The target is a serine-threonine/tyrosine-protein kinase catalytic domain-containing protein from Citrus.

Target sequence: MTGDVYSFGILLLEMFTRRRPTDNMFNDGLTLHGYAKMALPQKVMEIVDPSLLLDHENERIRIEECLVAVVRTGVFCSMESPSERIQMTDVVAKLCAAREIFTGRSI

Starting minibinder sequence: MSERKKREVLEALRRYFPDPEIVDRLGREIAASPSPEEVLEAILEVARSEIRRALSAPPRDREALFDLAVRMAKGYYVARDLLEQ

Structure prediction before any mutation:
């Protein structure tokens, strides 16, 4: 059972961009997956939910690194070819790592 | 798919979805699912509903968003592993 790693990937992208896969901007071949993939890695801050960036100037580099990692994970879950998709064990590992980066603010 | 397996999956999911209301919904959706594939899809649909609810409220803690993502991934993975047994 290959499960729906694809569906989980789309869910992650919705979660961190606040864009539904059915958003009106996604038409004429543009998808949430494609939108996120084209932003990686340098334009991720342009597509993420802007409320995730509020008032953390001293942590900005760490927060940006974490958000790139999560968006990359969502993109690799949702690759068009099933053989290109990462597995759920990789997803769990990558999300745990991103959370550690995000929560490590008092070093 | 047996009622015993459905209960086993639901019990494992309690660790990752501590809200009783969410667990009750998972229980209903899983009970209505005739196959392992539909159980997994039901888990994702409940998770999607939770994400959309969380996004409708003002964000107060970015850590909570990452925690939710981690818990959903772990819960989905554990459920899939149990269903493949």
């Amino acid at each position: 059972m290959t499960g729906d790693v694809y569906s989980f990937g789309i869910l992650l992208l919705e979660m961190f961009t606040r864009r539904r896969p059915t958003d009106n901007m996604f038409n004429d071949g543009l998808t949430l997956h494609g939108y996120a993939k084209m932003a990686l890695p340098q334009k991720v801050m342009e597509i993420v939910d802007p409320s995730l960036l509020l008032d953390h100037e001293n942590e900005r580099i760490r927060i940006e690194e974490c958000l790139v990692a999560v968006v990359r994970t969502g993109v690799f879950c949702s690759m068009e070819s099933p053989s290109e998709r990462i597995q759920m064990t990789d997803v769990v590992a990558k999300l745990c790592a991103a959370r550690e980066i995000f929560t490590g603010r008092s070093i | 798919m047996s009622e015993r397996k459905k209960r086993e999956v639901l019990e494992a999911l309690r660790r990752y979805f501590p809200d009783p209301e969410i667990v009750d919904r998972l229980g209903r959706e899983i009970a209505a699912s005739p196959s392992p594939e539909e159980v997994l899809e039901a888990i994702l649909e409940v998770a999607r509903s939770e994400i959309r609810r969380a996004l409708s409220a003002p964000p107060r803690d970015r850590e909570a968003l990452f925690d939710l993502a981690v818990r959903m991934a772990k819960g989905y993975y554990v459920a899939r592993d149990l269903l493949e047994q």

All structures and changes in binding described here are computed predictions, not measurements.

## Candidate 1: position 51

The first candidate has tyrosine in place of Ile51, a residue of the binder's third helix that rests against the target's Leu11 and Met15. Predicted binding to the target is higher, and this variant becomes the current lead. Tyr51 keeps Met15, trades Leu11 for Glu14 and forms a hydrogen bond to the Glu14 backbone. A ring that both covers nonpolar surface and presents a hydroxyl probably suits this site, outweighing the loss of a backbone hydrogen bond from binder Leu55 to target Arg18.

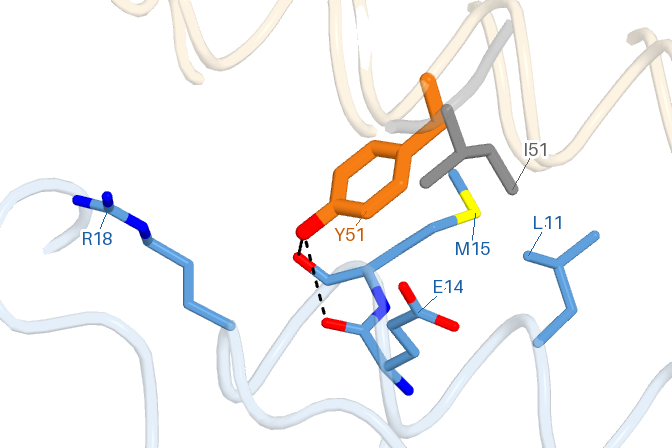
Tyrosine in place of Ile51 beside target Leu11, Glu14, Met15 and Arg18, with the old side chain gray, the new one orange and target residues blue. The close-ups each come from a single predicted structure, whose polar contacts are dashed; only those that persist from model to model count as bonds in the text.

## Candidate 2: positions 51 and 66

Phenylalanine in place of Tyr51 accompanies tyrosine in place of Phe66. The latter position, on the binder's fourth helix, sits among the target's Phe16, Cys66, Leu67, Val70, Arg99 and Phe102. The variant's predicted binding falls far short of the current lead, and both mutations are discarded. Phe51 retains only Met15, while Tyr66 loses Arg99 and hydrogen-bonds to the Leu67 backbone. Removing one hydroxyl or burying the other in a largely nonpolar pocket could each be costly.

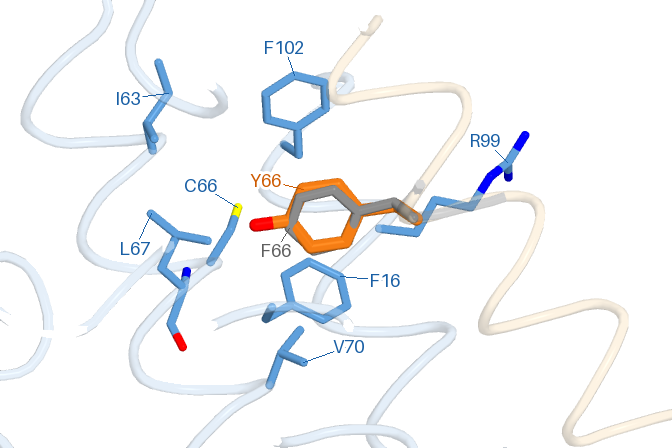
Tyrosine in place of Phe66 among target Phe16, Cys66, Leu67, Val70, Arg99 and Phe102.

## Candidate 3: position 70

Here leucine stands in place of the binder's Val70, which lies on helix 4 against target Leu95, Cys96 and Arg99. According to the prediction, this variant binds much worse than the current lead, so valine stays. Leu70 no longer touches Arg99, and binder Ala73 parts from target Val92. Leucine's particular branching may fit awkwardly here, although these modest changes do not fully explain so large a drop.

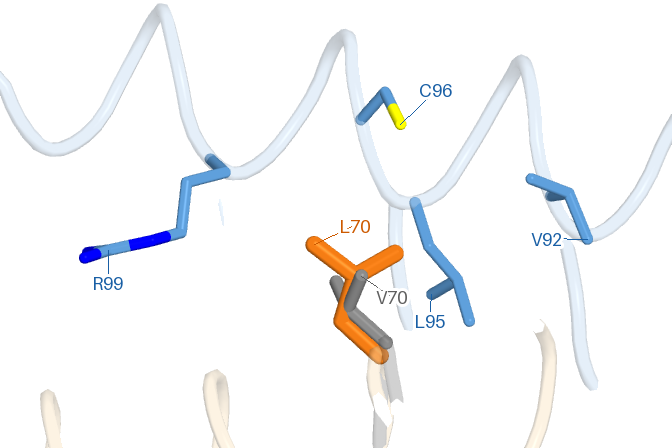
Leucine in place of Val70 near target Val92, Leu95, Cys96 and Arg99.

## Candidate 4: positions 55 and 77

This candidate carries glutamine in place of Leu55, which touches target Arg18 from helix 3, and lysine in place of Tyr77, which meets target Met88 and Thr89 from helix 4. The modelled interface binds better, and both mutations enter the current lead. Gln55 stays against Arg18, while Lys77 keeps tyrosine's partners and adds Val92. Nearby, binder Tyr76 and Arg80 gain contact with target Phe8 and Asp4, respectively. Lysine's flexible chain may let the helix settle closer, but neither mutation can be credited alone.

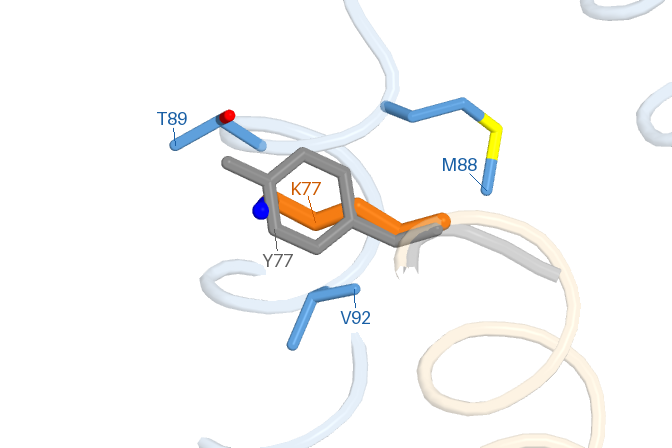
Lysine in place of Tyr77 beside target Met88, Thr89 and Val92.

## Candidate 5: positions 66 and 72

Methionine in place of Phe66, in the pocket around target Phe16, is combined with phenylalanine in place of Met72, which contacts target Phe8, Leu11 and Met15. Computed binding is higher, and the pair is carried forward. Met66 keeps the target's Phe16, Cys66, Val70 and Arg99, gives up Leu67 and Phe102, and reaches Ala98. Phe72 retains Phe8 and Met15. A pliable chain in the pocket and a ring beside Phe8 may each improve the nonpolar fit, though their contributions cannot be separated.

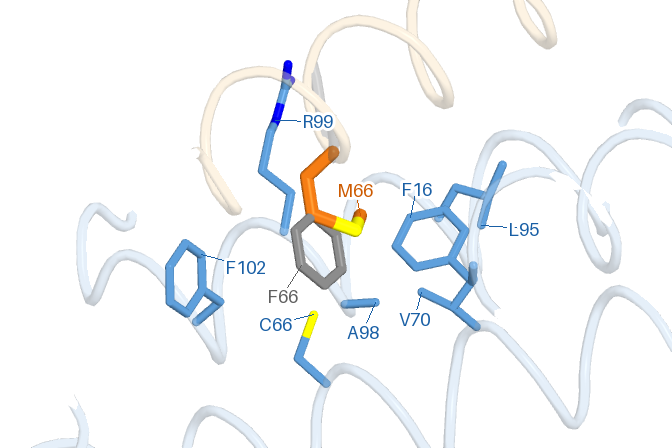
Methionine in place of Phe66 among target Phe16, Cys66, Val70, Ala98, Arg99 and Phe102.

## Candidate 6: position 64

Glutamate is introduced in place of Ala64, a helix 4 residue with no lasting target contact. The variant's predicted binding parallels that of the current lead, which is retained. Glu64 also finds no partner, so its charge presumably lies too far from the target to matter.

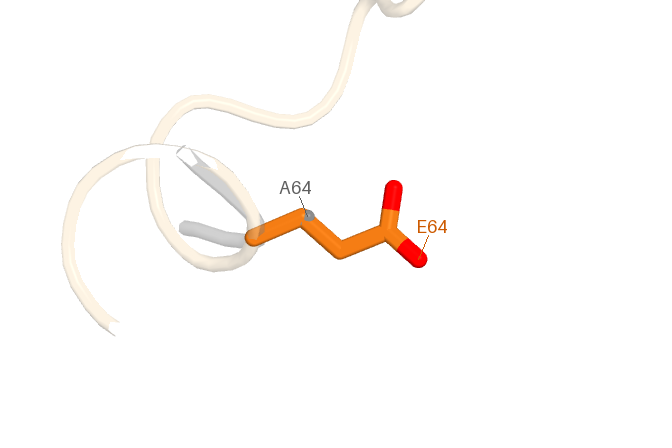
Glutamate in place of Ala64, with no target residue near enough to draw.

## Candidate 7: position 60

Serine in place of Arg60 alters a binder loop residue that leans on target Ser51. By prediction, this variant binds essentially no differently from the current lead, and it is not adopted. Ser60 only grazes Ser51, suggesting that arginine's contact contributes little.

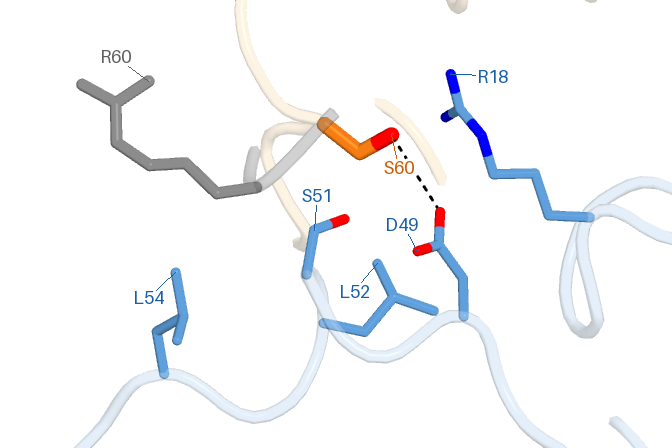
Serine in place of Arg60 near target Arg18, Asp49, Ser51, Leu52 and Leu54.

## Candidate 8: position 36

This variant has aspartate in place of Pro36, a helix 3 residue that just brushes target Met1. The modelled interface binds about as before, so proline remains. Asp36 makes no stable contact, and binder Glu37 also leaves Met1. This end of the helix appears peripheral to binding.

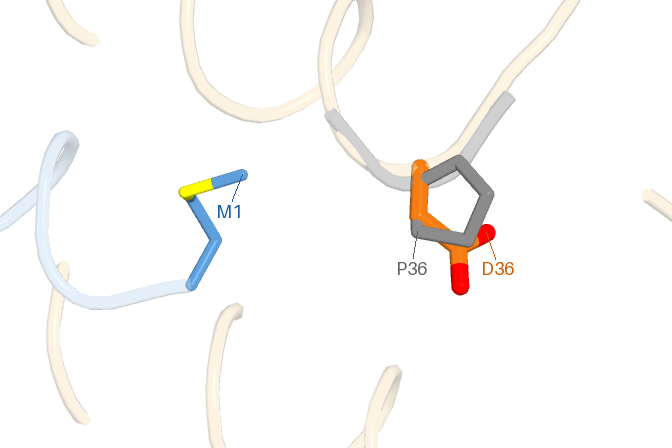
Aspartate in place of Pro36 near target Met1.

## Candidate 9: positions 40 and 60

Lysine in place of Leu40, which touches target Met1 from helix 3, is paired with tyrosine in place of Arg60, beside target Ser51. Predicted binding holds steady, and neither mutation is kept. Lys40 forms a salt bridge with target Asp4, and Tyr60 extends to Leu52, but binder Leu68 loses target Met15. The gains may be offset, or simply small, since water competes strongly with exposed ion pairs.

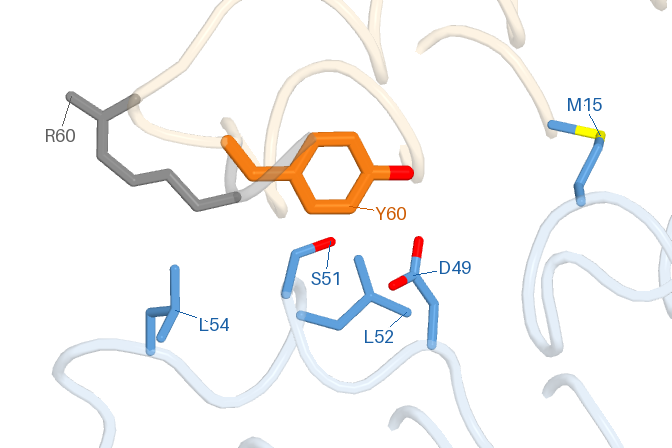
Tyrosine in place of Arg60 near target Met15, Asp49, Ser51, Leu52 and Leu54.

## Candidate 10: positions 48 and 60

Leucine in place of Arg48 accompanies lysine in place of Arg60. From helix 3, Arg48 lies against target Leu11 and forms a salt bridge with Glu14, while Arg60 touches Ser51. The variant's computed binding roughly matches the current lead, which stands. Leu48 contacts Leu11 and Glu14 without the charge pairing, and Lys60 is free of the target. That salt bridge seems dispensable, perhaps because binder Arg52 also pairs with Glu14.

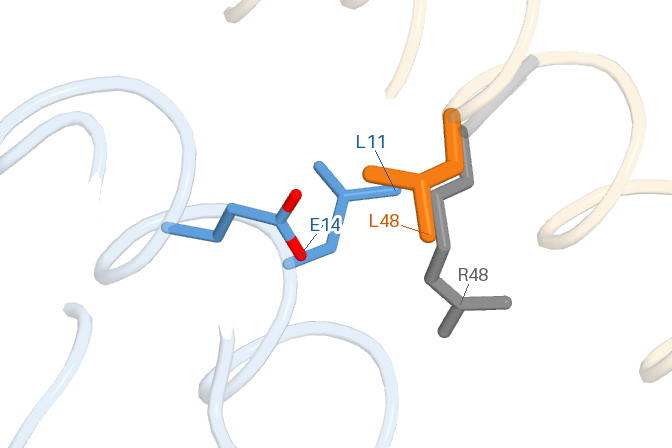
Leucine in place of Arg48 beside target Leu11 and Glu14.

## Candidate 11: positions 69 and 76

On helix 4, this candidate places glutamine in place of Ala69 and lysine in place of Tyr76. Ala69 faces target Phe16, while Tyr76 contacts Asp4, Phe8 and Met88 and hydrogen-bonds to the Asp4 backbone. The variant is predicted to bind far worse than the current lead and is discarded. Gln69 pushes a polar amide among the target's Leu12, Phe16 and Leu95, and Lys76 keeps tyrosine's neighbours but not its hydrogen bond. Either the poorly matched amide or the loss of tyrosine could be responsible.

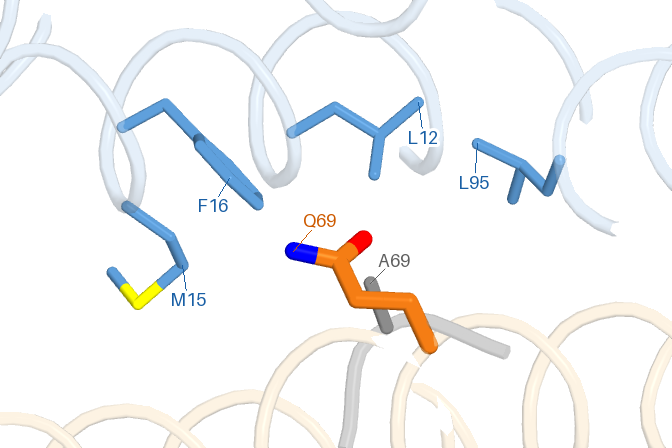
Glutamine in place of Ala69 among target Leu12, Met15, Phe16 and Leu95.

## Candidate 12: positions 37 and 59

Aspartate in place of Glu37, which touches target Met1, comes with leucine in place of Pro59, a loop residue now without a stable partner. The predicted interface binds much the same, and the current lead continues. Neither new side chain engages the target, again suggesting that contact with Met1 matters little.

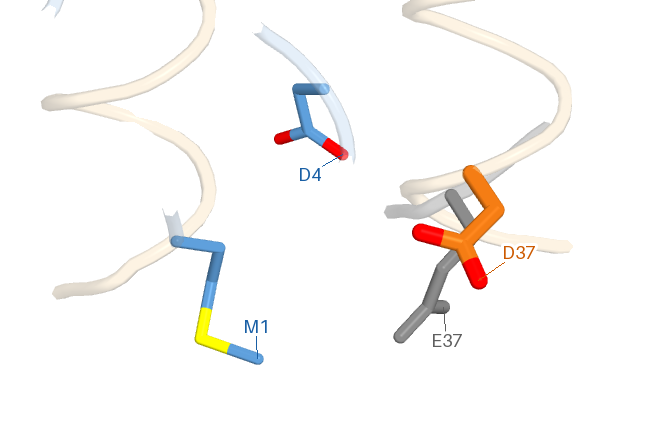
Aspartate in place of Glu37 near target Met1 and Asp4.

## Candidate 13: positions 44 and 51

This variant combines tryptophan in place of Leu44, on helix 3 against target Ser7 and Phe8, with phenylalanine in place of Tyr51, which now contacts Glu14 and Met15 and hydrogen-bonds to the Met15 backbone. Predicted binding is much lower, and both mutations are dropped. Trp44 reaches target Met88 and bonds to the Asp4 backbone, but Phe51 cannot form tyrosine's hydrogen bond, and binder Arg48 loses its salt bridge. Phe51 is shared with candidate 2, which casts suspicion on the missing hydroxyl, although tryptophan's bulk may also interfere.

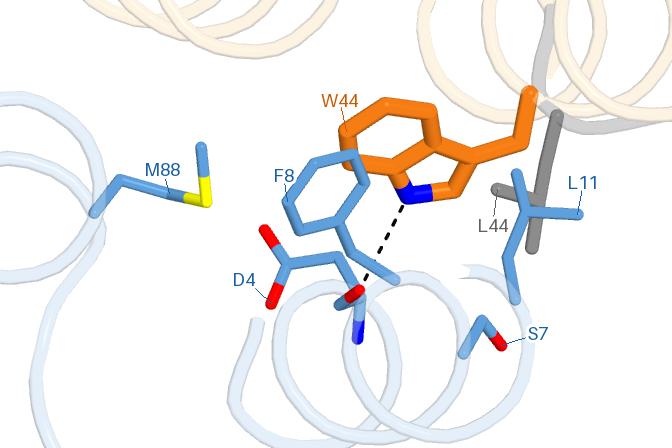
Tryptophan in place of Leu44 near target Asp4, Ser7, Phe8, Leu11 and Met88.

## Candidate 14: position 55

Arginine is tested in place of Gln55, which in the current lead only skims target Arg18. The variant's modelled binding is on a par with the lead, so glutamine stays. Arg55 lies against Arg18, bringing its positive charge near both that residue and target Arg20. The added contact may balance the repulsion, or solvent may weaken both effects.

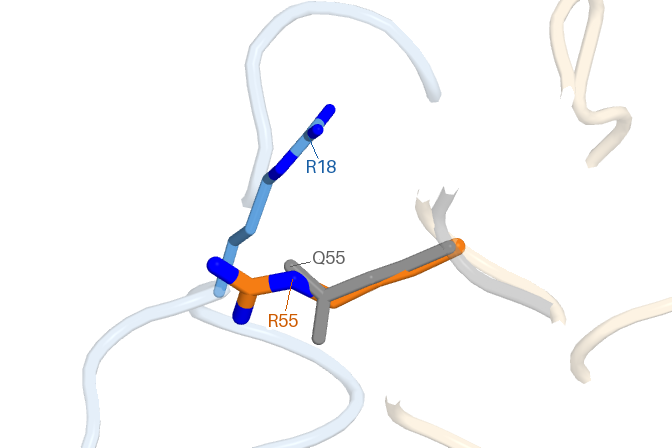
Arginine in place of Gln55 beside target Arg18.

## Candidate 15: positions 59 and 70

Tyrosine in place of the unengaged Pro59 accompanies methionine in place of the binder's Val70, against target Leu95, Cys96 and Arg99. The prediction has this variant binding about as well as the current lead, and it is not carried forward. Tyr59 finds no partner, while Met70 preserves all of valine's. Length alone is therefore unlikely to explain the leucine result; an unbranched chain may adapt more readily.

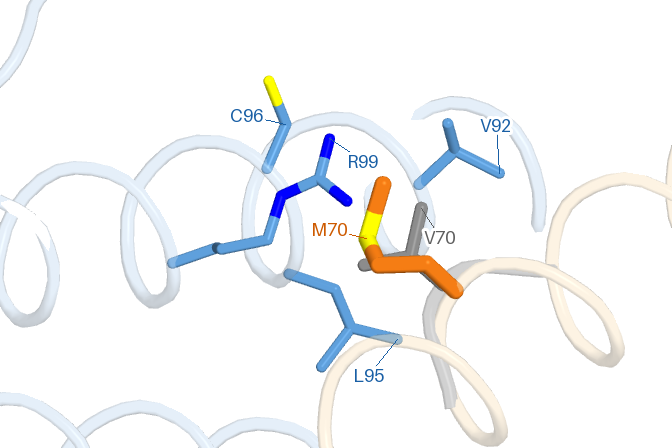
Methionine in place of Val70 near target Val92, Leu95, Cys96 and Arg99.

## Candidate 16: position 59

Serine in place of Pro59 changes the same unengaged loop position on its own. The computed interface binds essentially no differently, and proline is retained. Ser59 likewise stays clear of the target, suggesting that neither proline's side chain nor its rigidity is needed for binding.

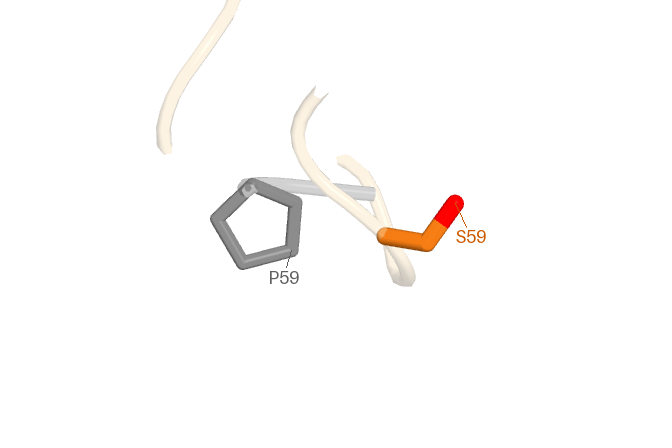
Serine in place of Pro59, with the old binder laid onto the new pose and no target residue near enough to draw.

## Candidate 17: positions 62 and 69

Histidine in place of Arg62 is paired with valine in place of Ala69, which faces target Phe16. From helix 4, Arg62 hydrogen-bonds to the backbone of target Leu52 and Leu54 and contacts Leu52, Ile63 and Phe102. Predicted binding is about level, leaving the current lead unchanged. His62 gives up the hydrogen bonds and sits against the target's His56, Ile63 and Phe102, while Val69 adds Leu12. A small nonpolar residue appears acceptable at 69, although its gain could mask a loss at 62.

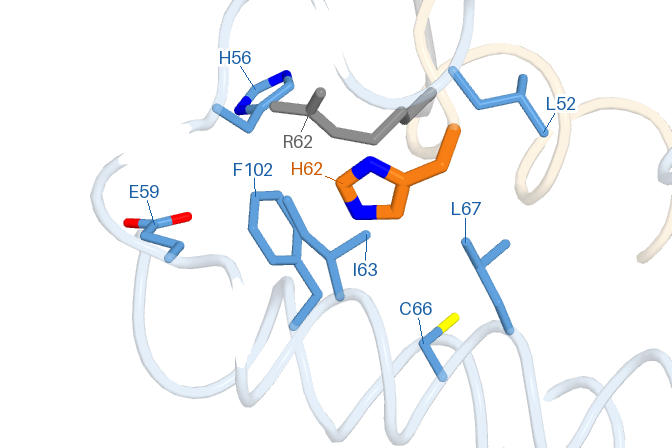
Histidine in place of Arg62 near target Leu52, His56, Ile63 and Phe102.

## Candidate 18: position 77

This candidate has leucine in place of Lys77, which lies across target Met88, Thr89 and Val92. Its predicted binding parallels the current lead, so lysine remains. Leu77 keeps the same partners, although binder Tyr76 and Arg80 lose their polar bonds to target Asp4. The site probably uses lysine's aliphatic chain more than its charge.

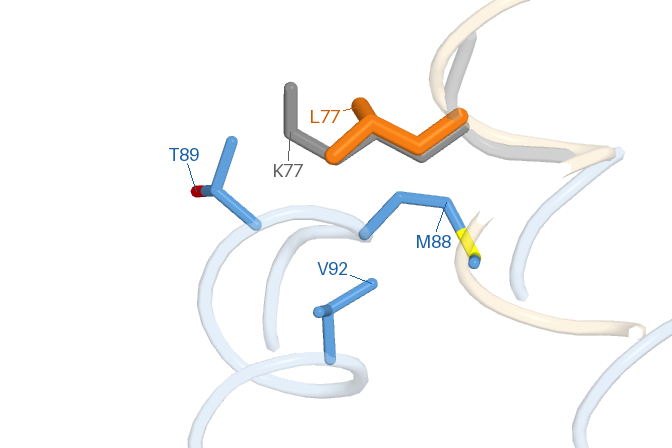
Leucine in place of Lys77 beside target Met88, Thr89 and Val92.

## Candidate 19: positions 70 and 80

On helix 4, aspartate in place of Val70 is combined with alanine in place of Arg80. The valine touches target Leu95, Cys96 and Arg99, and the arginine forms a salt bridge with Asp4. According to the prediction, the variant binds about the same as the current lead, and it is not adopted. Ala80 leaves the target, while Asp70 exchanges valine's packing for a salt bridge with Arg99. That pairing may compensate for what is lost, so position 70 apparently need not be nonpolar.

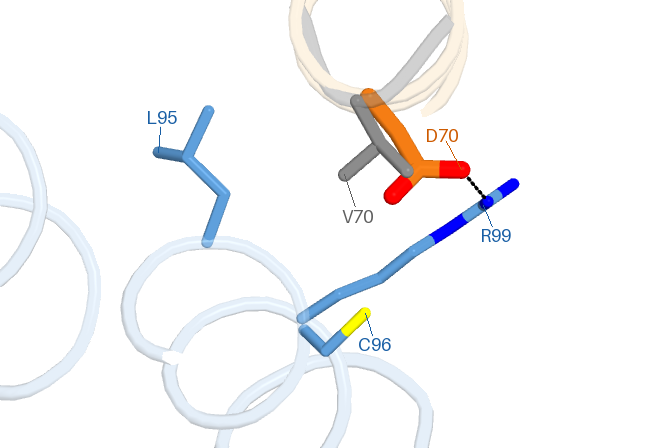
Aspartate in place of Val70 near target Leu95, Cys96 and Arg99.

## The resulting design

The best design overall is candidate 5, which carries Tyr51, Gln55, Met66, Phe72 and Lys77. It is predicted to bind far better than the starting minibinder, and its interface is modelled with confidence.

Final sequence: MSERKKREVLEALRRYFPDPEIVDRLGREIAASPSPEEVLEAILEVARSEYRRAQSAPPRDREALMDLAVRFAKGYKVARDLLEQ

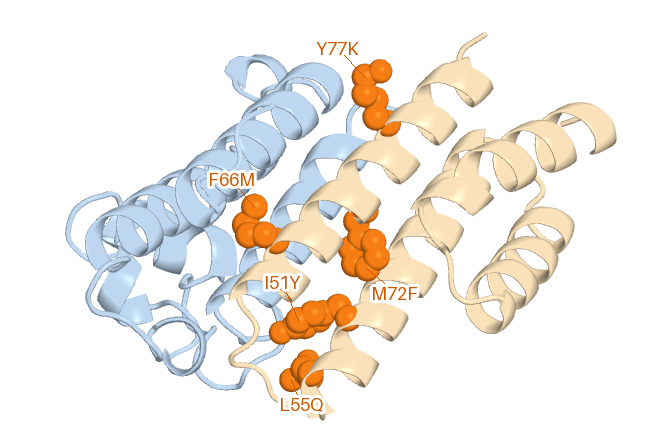
The final complex, with the target pale blue, the binder pale orange and side chains that differ from the start as orange spheres.

## What the predictions favor

The predictions favor a binder whose third and fourth helices cover the nonpolar surface around the target's Phe8, Leu11, Met15 and Phe16, extending to Met88, Val92 and Leu95. Binder Leu44, Leu65, Leu68 and Ala73 supply part of this cover. Position 51 is best served by tyrosine, whose ring lies on the target while its hydroxyl can reach the backbone. Methionine at 66 and phenylalanine at 72 are favored as a pair, as are glutamine at 55 and lysine at 77, though leucine serves equally at 77. Position 69 accommodates a small nonpolar residue, and tyrosine is the safer choice at 76. At 70, valine, methionine and aspartate all appear in comparable designs, each in contact with target Arg99.

The clearest mutation to avoid is leucine at 70, the only one to cause a large predicted loss by itself. Phenylalanine at 51, tyrosine at 66, tryptophan at 44, glutamine at 69 and lysine at 76 are suspect, but each was seen only in a pair. Changes at 36, 37, 40, 59, 60 and 64 offer little, as does adding or removing salt bridges at the rim. Predicted binding appears to depend chiefly on well-fitted nonpolar side chains, with polar groups placed where the target can satisfy them.